Antibody Fv design against a DUF1414 domain-containing protein

The target is a DUF1414 domain-containing protein from Pseudoalteromonadaceae.

Target sequence: MPIISKYSNQEVEQIIAELLATLKKNNASAELSLMCLGNAASIIIKDNFPKQTREQIAESFSAALKDAAK

Starting antibody Fv, VH and VL, each numbered sequentially along its own chain: VH: QVQLQQSGPGLVKPSQTLSLTCGISGDSVNSRRSAWNWLRQSPSRGLEWLGRTYFFLYWENDYAVSMKSRITINPDTSRNQFSLQLNSVTPEDTAVYYCARIASSSAFKLPDYFSVWGRGTLVTVSS VL: QSVLTQPPSASGTPGQRVTISCSGSSSSFEKAEVNWYQQVPGKPPKLLIYYNNKRASGVSDRFSGSKSGTSASLAISGLQSEDEADYYCEAWDFNIEEVVFGGGTKLTVL

Computed backbone of the complex, before any changes:
């Protein structure tokens, strides 16, 4: 699923802004925001990947998050 | 500093497979901030992007539609390199071939520009 | 044929300003970010401008880029003889999912 082929940076930034605005509207703390986003990510992984590949996908996502948050 | 080192034969006979390799120093082929590309350049067609390989959640390949049936690009993490194989070549495949890195500032940002290029390899397809 | 259209040549005299255009015909180009490369004969292309208007490290401030809708432009001010080269625009095409280049513009300094 080549996410980087389909979307411009502007389109991705707009989606991110909408997600963050939802968290702000609900007055979510950093902790609540990360809990919600973590649960959403896990749901997306479960819904889109076969069970036998989910651990690899989750590990890859976690490594990408660690890199991006540096 | 990232550097790319190309290798492979400069002469290939028609109908055979063109094979090139690009070694990487200063970065890892499985870096989530990079996509590894092959391009070529000829007087008649100018610069052409052939395809790329990259690792985000898993290894992906994107190939130009015109090349899809003949091209394979593979990473090799143990040697820190990536390769091009182009099958069934004709004289129209004669060109200078480049490997190139597309880079981004983050694992979650889309890579956008060719930051580093190999020196180029002239490949002539002739009998 | 190139997906992106550039003039095949451009010229100017030392000290003047020259512009090189790059246009796309699709809605994909409208949302794309355009990169520009300089190529001196015998060398690989070298990045000049990325994200429409940002200069790459080490590139003179005589080079600038802009983009509006279906058209992008590279401008070179204070033209110098070493600016004589081929110039290419490049963008990702979101419809066919490929990197696409312009046909190149050969710049001559008179």
């Amino acid at each position: 699923m080549p996410i980087i082929s389909k979307y411009s940076n502007q389109e991705v930034e707009q989606i991110i802004a909408e997600l963050l605005a939802t968290l702000k509207k609900n007055n979510a703390s950093a902790e609540l925001s990360l809990m919600c986003l973590g649960n959403a990510a896990s749901i997306i992984i479960k819904d889109n990947f076969p069970k036998q590949t989910r651990e690899q996908i989750a590990e890859s996502f976690s490594a990408a998050l660690k890199d991006a948050a540096k | 500093q990232v550097q790319l080192q190309q290798s492979g034969p400069g002469l290939v006979k028609p109908s055979q497979t063109l094979s090139l390799t690009c070694g990487i120093s200063g970065d890892s082929v499985n870096s989530r901030r990079s996509a590894w590309n092959w391009l070529r350049q000829s007087p008649s067609r100018g610069l052409e992007w052939l395809g790329r390989t990259y690792f985000f959640l898993y290894w992906e390949n994107d190939y130009a539609v015109s090349m899809k049936s003949r091209i394979t690009i593979n990473p090799d993490t143990s040697r820190n390199q990536f390769s091009l194989q182009l099958n069934s070549v004709t004289p129209e495949d004669t060109a200078v071939y480049y490997c190139a890195r597309i880079a981004s500032s983050s694992a979650f940002k889309l890579p956008d520009y060719f930051s580093v290029w190999g020196r180029g390899t002239l490949v002539t397809v002739s009998s | 044929q190139s997906v992106l259209t550039q003039p095949p040549s451009a010229s100017g005299t030392p000290g003047q300003r020259v512009t090189i255009s790059c246009s796309g015909s699709s809605s994909s180009f409208e949302k794309a970010e355009v990169n520009w490369y300089q190529q001196v004969p015998g060398k690989p292309p070298k990045l000049l401008i990325y994200y429409n208007n940002k200069r790459a490290s080490g590139v003179s401030d005589r080079f600038s880029g802009s983009k509006s809708g279906t058209s992008a432009s590279l401008a070179i001010s204070g033209l110098q003889s070493e600016d004589e080269a081929d110039y290419y625009c490049e963008a990702w095409d979101f419809n066919i999912e490929e990197v696409v280049f312009g046909g190149g513009t050969k710049l001559t300094v008179l």

Nothing here was tested at the bench: the structures are modelled, and every effect on binding is a computed prediction.

The first design carries VH R32Q and VH F55L. In the starting design, R32 in CDR-H1 packs against target A64, while F55 in CDR-H2 only grazes S60. The pair is more likely to bind, by the model, and becomes the incumbent. The Q32 side chain now hydrogen-bonds to the target backbone at S60 and A64 and still packs on A64; L55 has no lasting contact. A neutral, polar glutamine probably suits exposed backbone better than a charged arginine, though the two replacements were not separated.

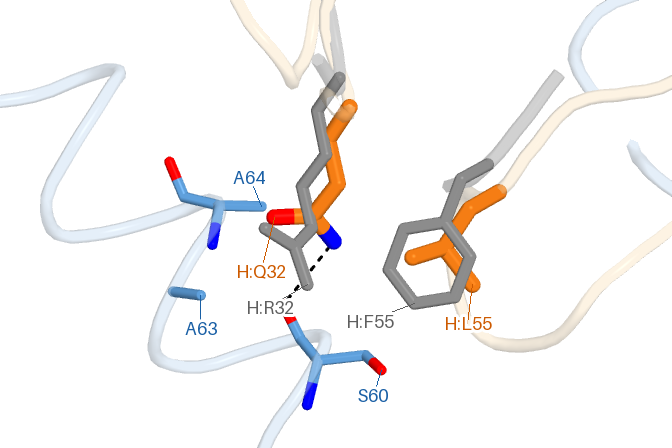
VH R32Q and F55L near target S60, A63 and A64, with old side chains gray, new ones orange and target residues blue. These views use one predicted model apiece and draw its polar contacts as dashes; the description keeps to bonds found in a majority of the models.

The next design combines VH R33Y and VH E60R. R33 in CDR-H1 forms a salt bridge with target D67 and packs on it; E60 in CDR-H2 packs on P2. Predicted binding is greatly reduced, and the incumbent stays. The model gives no trustworthy placement, so the new contacts are unknown. Tyrosine carries no positive charge to pair with D67, which is a likely part of the loss, but E60R also reverses a charge.

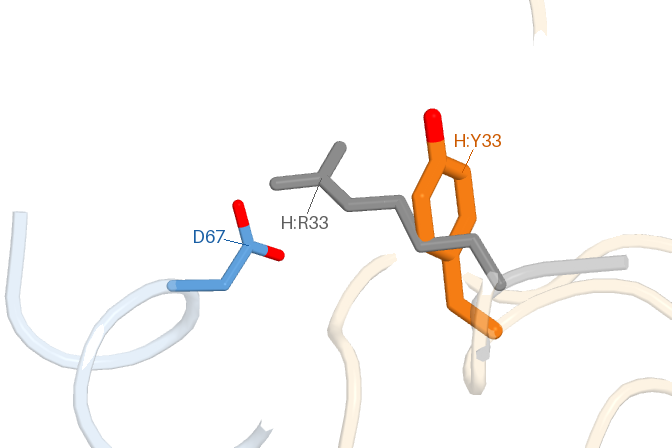
VH R33Y beside target D67.

VH R33Q is then paired with VH L110I. R33 has the same salt bridge to D67, and L110 in CDR-H3 packs on target I4 and N9. This design is much less likely to bind, by the model, and is set aside. Its pose is again too uncertain to read. Glutamine is polar but uncharged, so losing the ion pair with D67 is a reasonable suspect; the pair alone cannot say what L110I contributes.

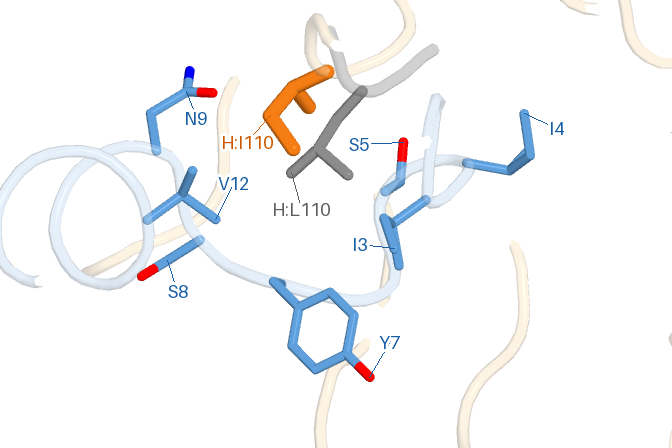
VH L110I with target I3, I4, S5, Y7, S8, N9 and V12.

Two prolines come next, VH Y54P and VH D112P. Y54 in CDR-H2 packs on target P2 and I4, and D112 in CDR-H3 makes only slight contact with N9. Predicted binding falls a long way, so neither replacement is kept. No reliable contacts can be given for the prolines. Proline lacks tyrosine's large aromatic surface and also restricts the backbone; either could matter, at either position.

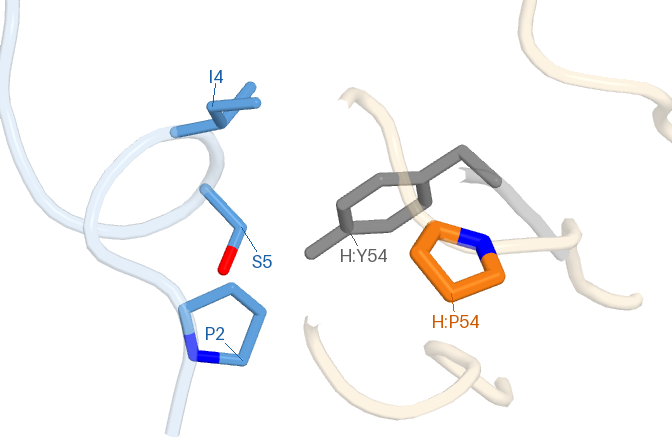
VH Y54P laid onto the earlier design's pose, with target P2, I4 and S5.

The following design joins VH R33N to VL F94Y. R33 is the partner of D67, and F94 in CDR-L3 packs on target K6, Y7 and S8. By the model, binding becomes far less likely, and the incumbent holds. The interface is not confidently placed. Asparagine is shorter than arginine and uncharged, which fits a lost salt bridge, but the change in VL prevents a clean verdict.

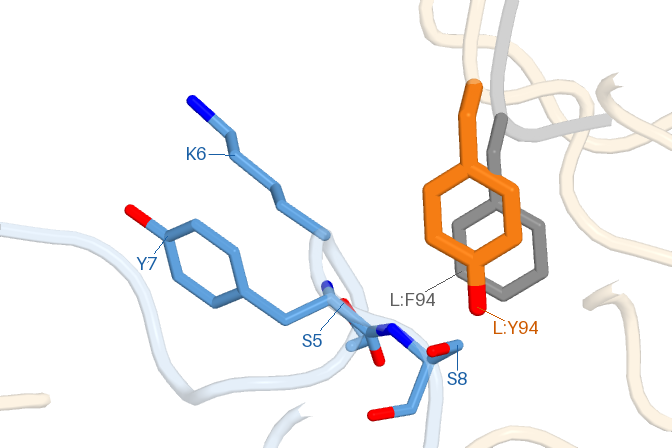
VL F94Y with target S5, K6, Y7 and S8.

VH E60V and VL E33I each exchange an acid for a hydrophobic residue. E60 packs on target P2; the side chain of E33, in CDR-L1, hydrogen-bonds to N9. Predicted binding is reduced, and both replacements are dropped. The new contacts cannot be trusted. Isoleucine's side chain cannot form the hydrogen bond that glutamate made to N9, a plausible cost, with the share due to E60V unresolved.

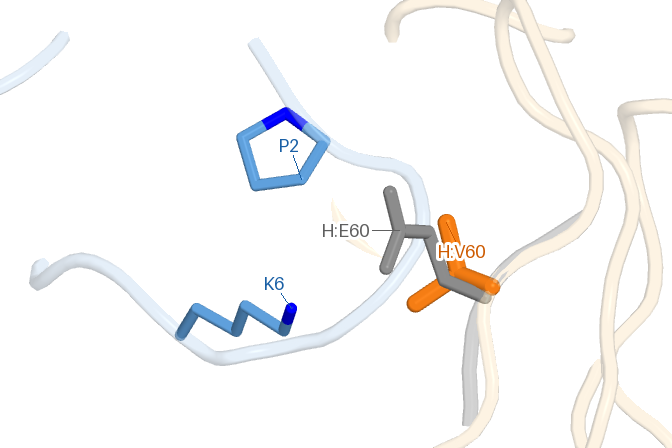
VH E60V near target P2 and K6.

In the next design, VH E60D keeps the negative charge but shortens the side chain, and VH S106Y puts a bulky aromatic in CDR-H3. E60 packs on P2, while S106 lightly touches D67 and A68. The design is less likely to bind, by the model, and the incumbent is unchanged. With no dependable pose, the cause stays open: aspartate's shorter reach and tyrosine's bulk are both candidates.

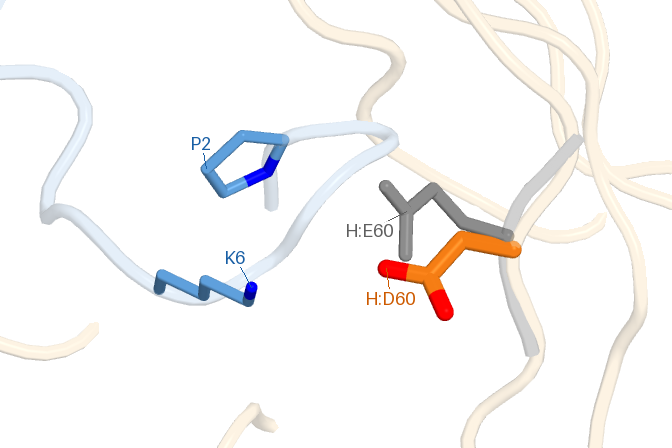
VH E60D near target P2 and K6.

Two CDR-L3 replacements follow, VL F94P and VL E97R. F94 packs on target K6, Y7 and S8; E97 only brushes S5 and K6. The model predicts a large drop in binding, and neither is carried forward. The placement is too doubtful to describe. Arginine puts a positive charge where a negative one sat near the lysine K6, which may repel, but proline also removes an aromatic ring, and the two effects are not separated.

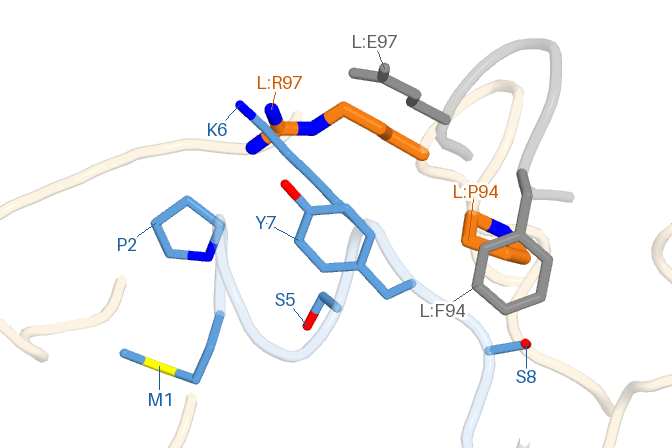
VL F94P and E97R with target M1, P2, S5, K6, Y7 and S8.

VH Q32T is tested alone. The incumbent's Q32 hydrogen-bonds through its side chain to the backbone of S60 and A64 and packs on A64. Predicted binding drops sharply, and Q32 remains. No confident contacts replace the old ones. Threonine is also polar but shorter, so it probably cannot reach both backbone partners. Here the loss belongs to a single position.

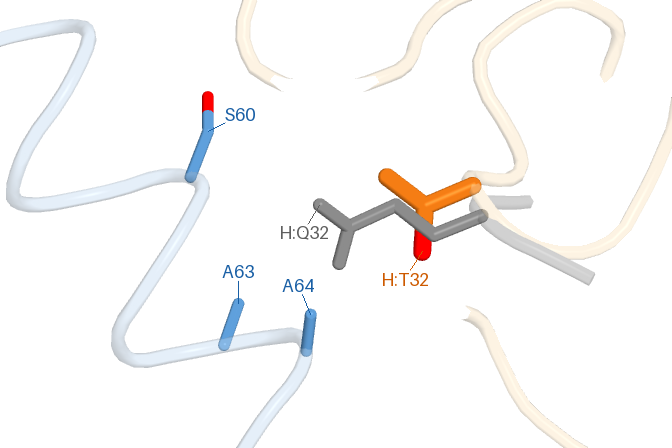
VH Q32T near target S60, A63 and A64.

VH F108L and VH F114L replace two CDR-H3 phenylalanines with leucines. F108 packs on target F61, A64, L65 and A68; F114 has no steady contact. The pair improves predicted binding and becomes the incumbent. L108 keeps A64, L65 and A68 but gives up F61, and the pose shifts. Elsewhere, VH Y54 gains a hydrogen bond to K6, E60 trades its packing on P2 for a salt bridge with K6, and L110 packs on V12. The gain may lie in these new contacts more than in L108 itself.

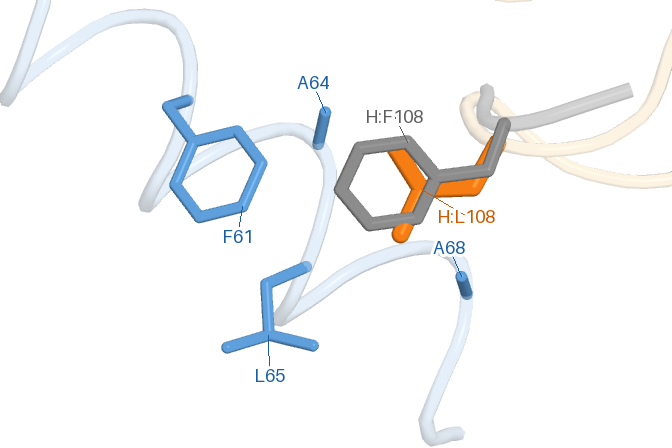
VH F108L with target F61, A64, L65 and A68.

VH A107M and VH P111G come next, both in CDR-H3. A107 packs on target A64 and D67 and hydrogen-bonds to D67 through its own backbone; P111 packs on I4. Predicted binding is worse, so the incumbent stands. M107 packs on A68 instead, without the bond to D67, and G111 merely skims I3. The pose shifts, and L108 loses A64 and L65, although F56 gains P2. Methionine is probably too large for the place alanine fills, but P111G may share the blame.

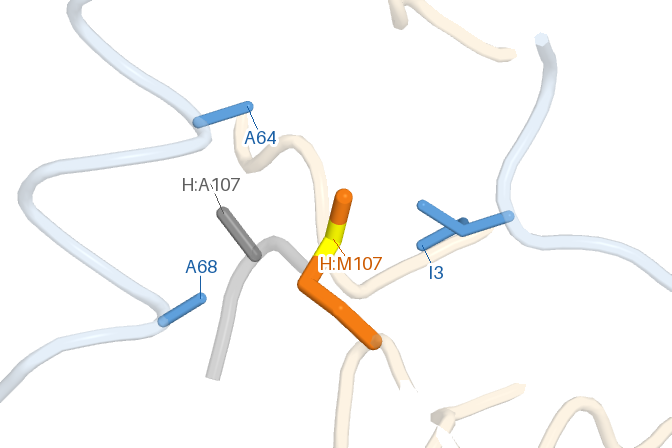
VH A107M, with the old binder laid onto the new pose, near target I3, A64 and A68.

The same alanine is then reduced in VH A107G, together with VL Y51T. A107 contacts A64 and D67 as before, and Y51 in CDR-L2 packs on N9. This design too is less likely to bind, by the model, and is not adopted. G107 keeps its backbone hydrogen bond to D67 but loses the packing, T51 hardly meets N9, and S106 comes away from A68. Both replacements remove side-chain surface, which fits the decline without dividing it between them.

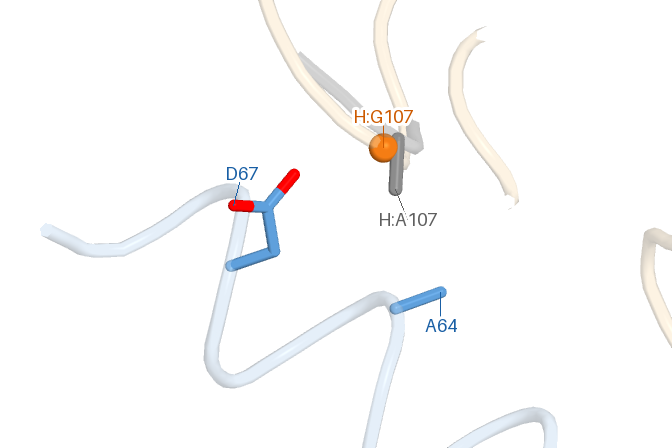
VH A107G near target A64 and D67.

VH Y113W is a lone replacement in CDR-H3, where Y113 has no steady contact with the target. Predicted binding improves, and W113 joins the incumbent. The tryptophan makes no lasting contact either. The changes appear elsewhere: Y54 packs on P2, and K109 forms a backbone-to-backbone hydrogen bond with M1. Any benefit is therefore indirect, and the contacts do not show how it arises.

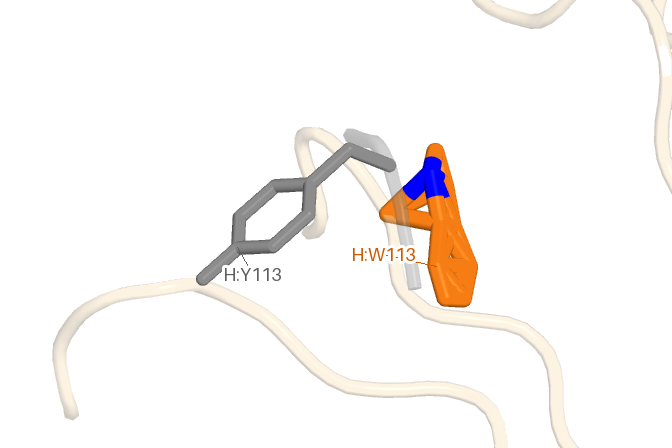
VH Y113W, with no target residue close enough to be drawn.

VH I102L and VL F94Y are combined next. I102 in CDR-H3 packs on target I4, and F94 packs on Y7 and S8. The model rates the design less likely to bind, leaving the incumbent in place. L102 loses its steady contact, whereas Y94 still packs on Y7 and S8 and adds K6. The pose also moves: R33 packs on D67, but Y54 loses I3 and its hydrogen bond to K6, and F56 loses M1. Those losses are a likely cause, though neither replacement can be singled out.

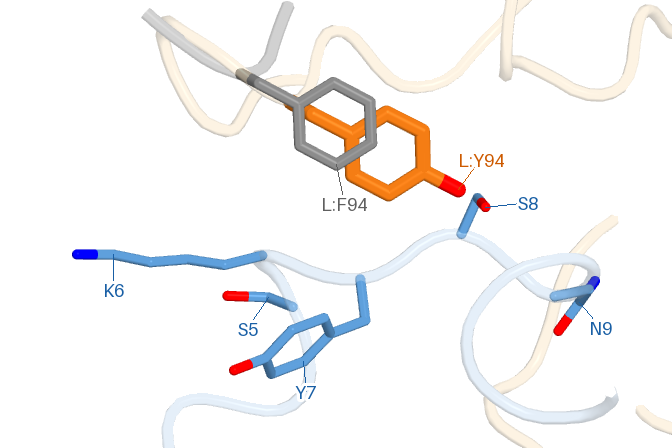
VL F94Y with target S5, K6, Y7, S8 and N9.

The next design replaces two CDR-H3 residues, VH K109M and VH P111V. K109 makes the backbone-to-backbone hydrogen bond with M1, and P111 packs on I4. Predicted binding is improved, and both replacements are kept. Yet the listed contacts shrink: M109 only grazes M1 and A68, V111 has no steady contact, S106 leaves A68, and A107 loses a backbone hydrogen bond with M1. The contacts therefore do not explain the gain.

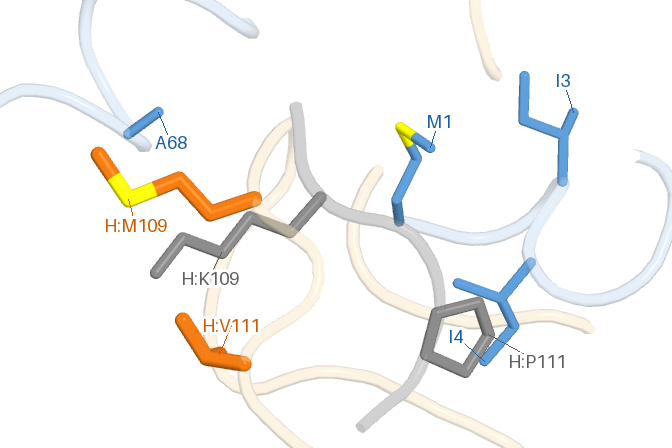
VH K109M and P111V near target M1, I3, I4 and A68.

VH L110I now returns alone. In the incumbent, L110 packs on target M1, N9 and V12. The design is more likely to bind, by the model, and I110 is adopted. It packs on P2, N9, V12 and E13; nearby, L57 gains S60, I102 gains I3, and the W113 side chain hydrogen-bonds to the backbone of I3. Isoleucine's branched shape seems to fit this mostly hydrophobic patch well, in this background.

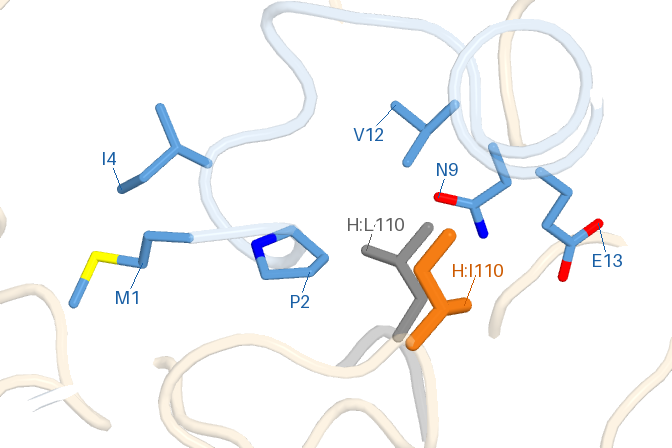
VH L110I with target M1, P2, I4, N9, V12 and E13.

VH L57V and VH Y58I both alter CDR-H2. L57 packs on target I57, S60 and F61 and hydrogen-bonds to S60 through its backbone; Y58 packs on F49 and I57. Predicted binding is far lower, and the incumbent is retained. V57 keeps the backbone bond and I57 but loses S60 and F61, while I58 still packs on F49 and I57. The Q32 bond to A64, the E60 salt bridge with K6 and the W113 bond to I3 also vanish. Smaller side chains probably fill this hydrophobic area less well.

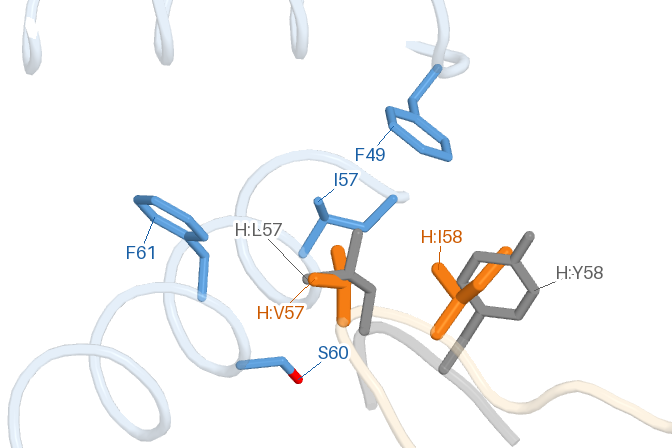
VH L57V and Y58I with target F49, I57, S60 and F61.

The best design is thus the one that adopted I110. It carries VH R32Q, F55L, F108L, K109M, L110I, P111V, Y113W and F114L, with VL unchanged, and its predicted binding is far better than the starting design's.

Best design, VH and VL: VH: QVQLQQSGPGLVKPSQTLSLTCGISGDSVNSQRSAWNWLRQSPSRGLEWLGRTYLFLYWENDYAVSMKSRITINPDTSRNQFSLQLNSVTPEDTAVYYCARIASSSALMIVDWLSVWGRGTLVTVSS VL: QSVLTQPPSASGTPGQRVTISCSGSSSSFEKAEVNWYQQVPGKPPKLLIYYNNKRASGVSDRFSGSKSGTSASLAISGLQSEDEADYYCEAWDFNIEEVVFGGGTKLTVL

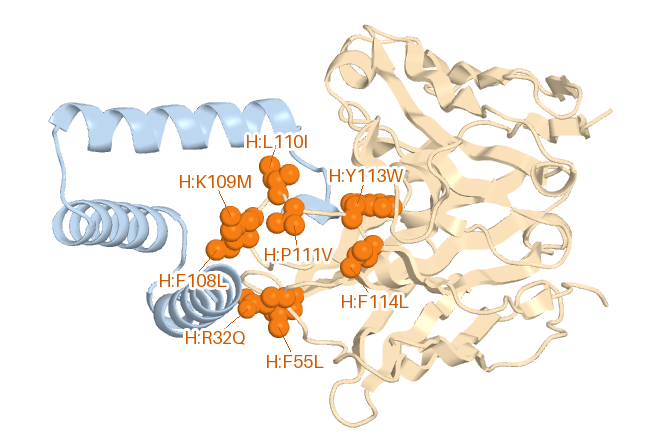
The whole complex, target pale blue and binder pale orange, with the side chains that differ from the start as orange spheres.

For this target, the predictions favor a binder that matches charge at two points and fills the hydrophobic surface between them. VH 33 should be arginine, facing D67: tyrosine, glutamine and asparagine all accompany large losses, though always with a second replacement. VH 60 appears to want glutamate, which can pair with K6; arginine, valine and aspartate all fare worse, again in pairs. VH 32 needs a polar side chain long enough to reach the backbone of S60 and A64, and here the case against threonine is clean.

Around F49, I57 and F61, leucine at VH 57 and tyrosine at VH 58 are favored over the smaller pair tried. VH 107 seems to suit alanine, since larger and smaller residues both do worse in company. Leucine at VH 108 is acceptable alongside F114L. Isoleucine at VH 110 helps in the later background, and tryptophan at VH 113 helps on its own. In VL, an aromatic residue at 94 packs on Y7 and S8; phenylalanine is the safer choice, as tyrosine and proline appear only in losing pairs. What to avoid is losing the charge at VH 33, shortening VH 32, and trimming VH 57 and 58 together.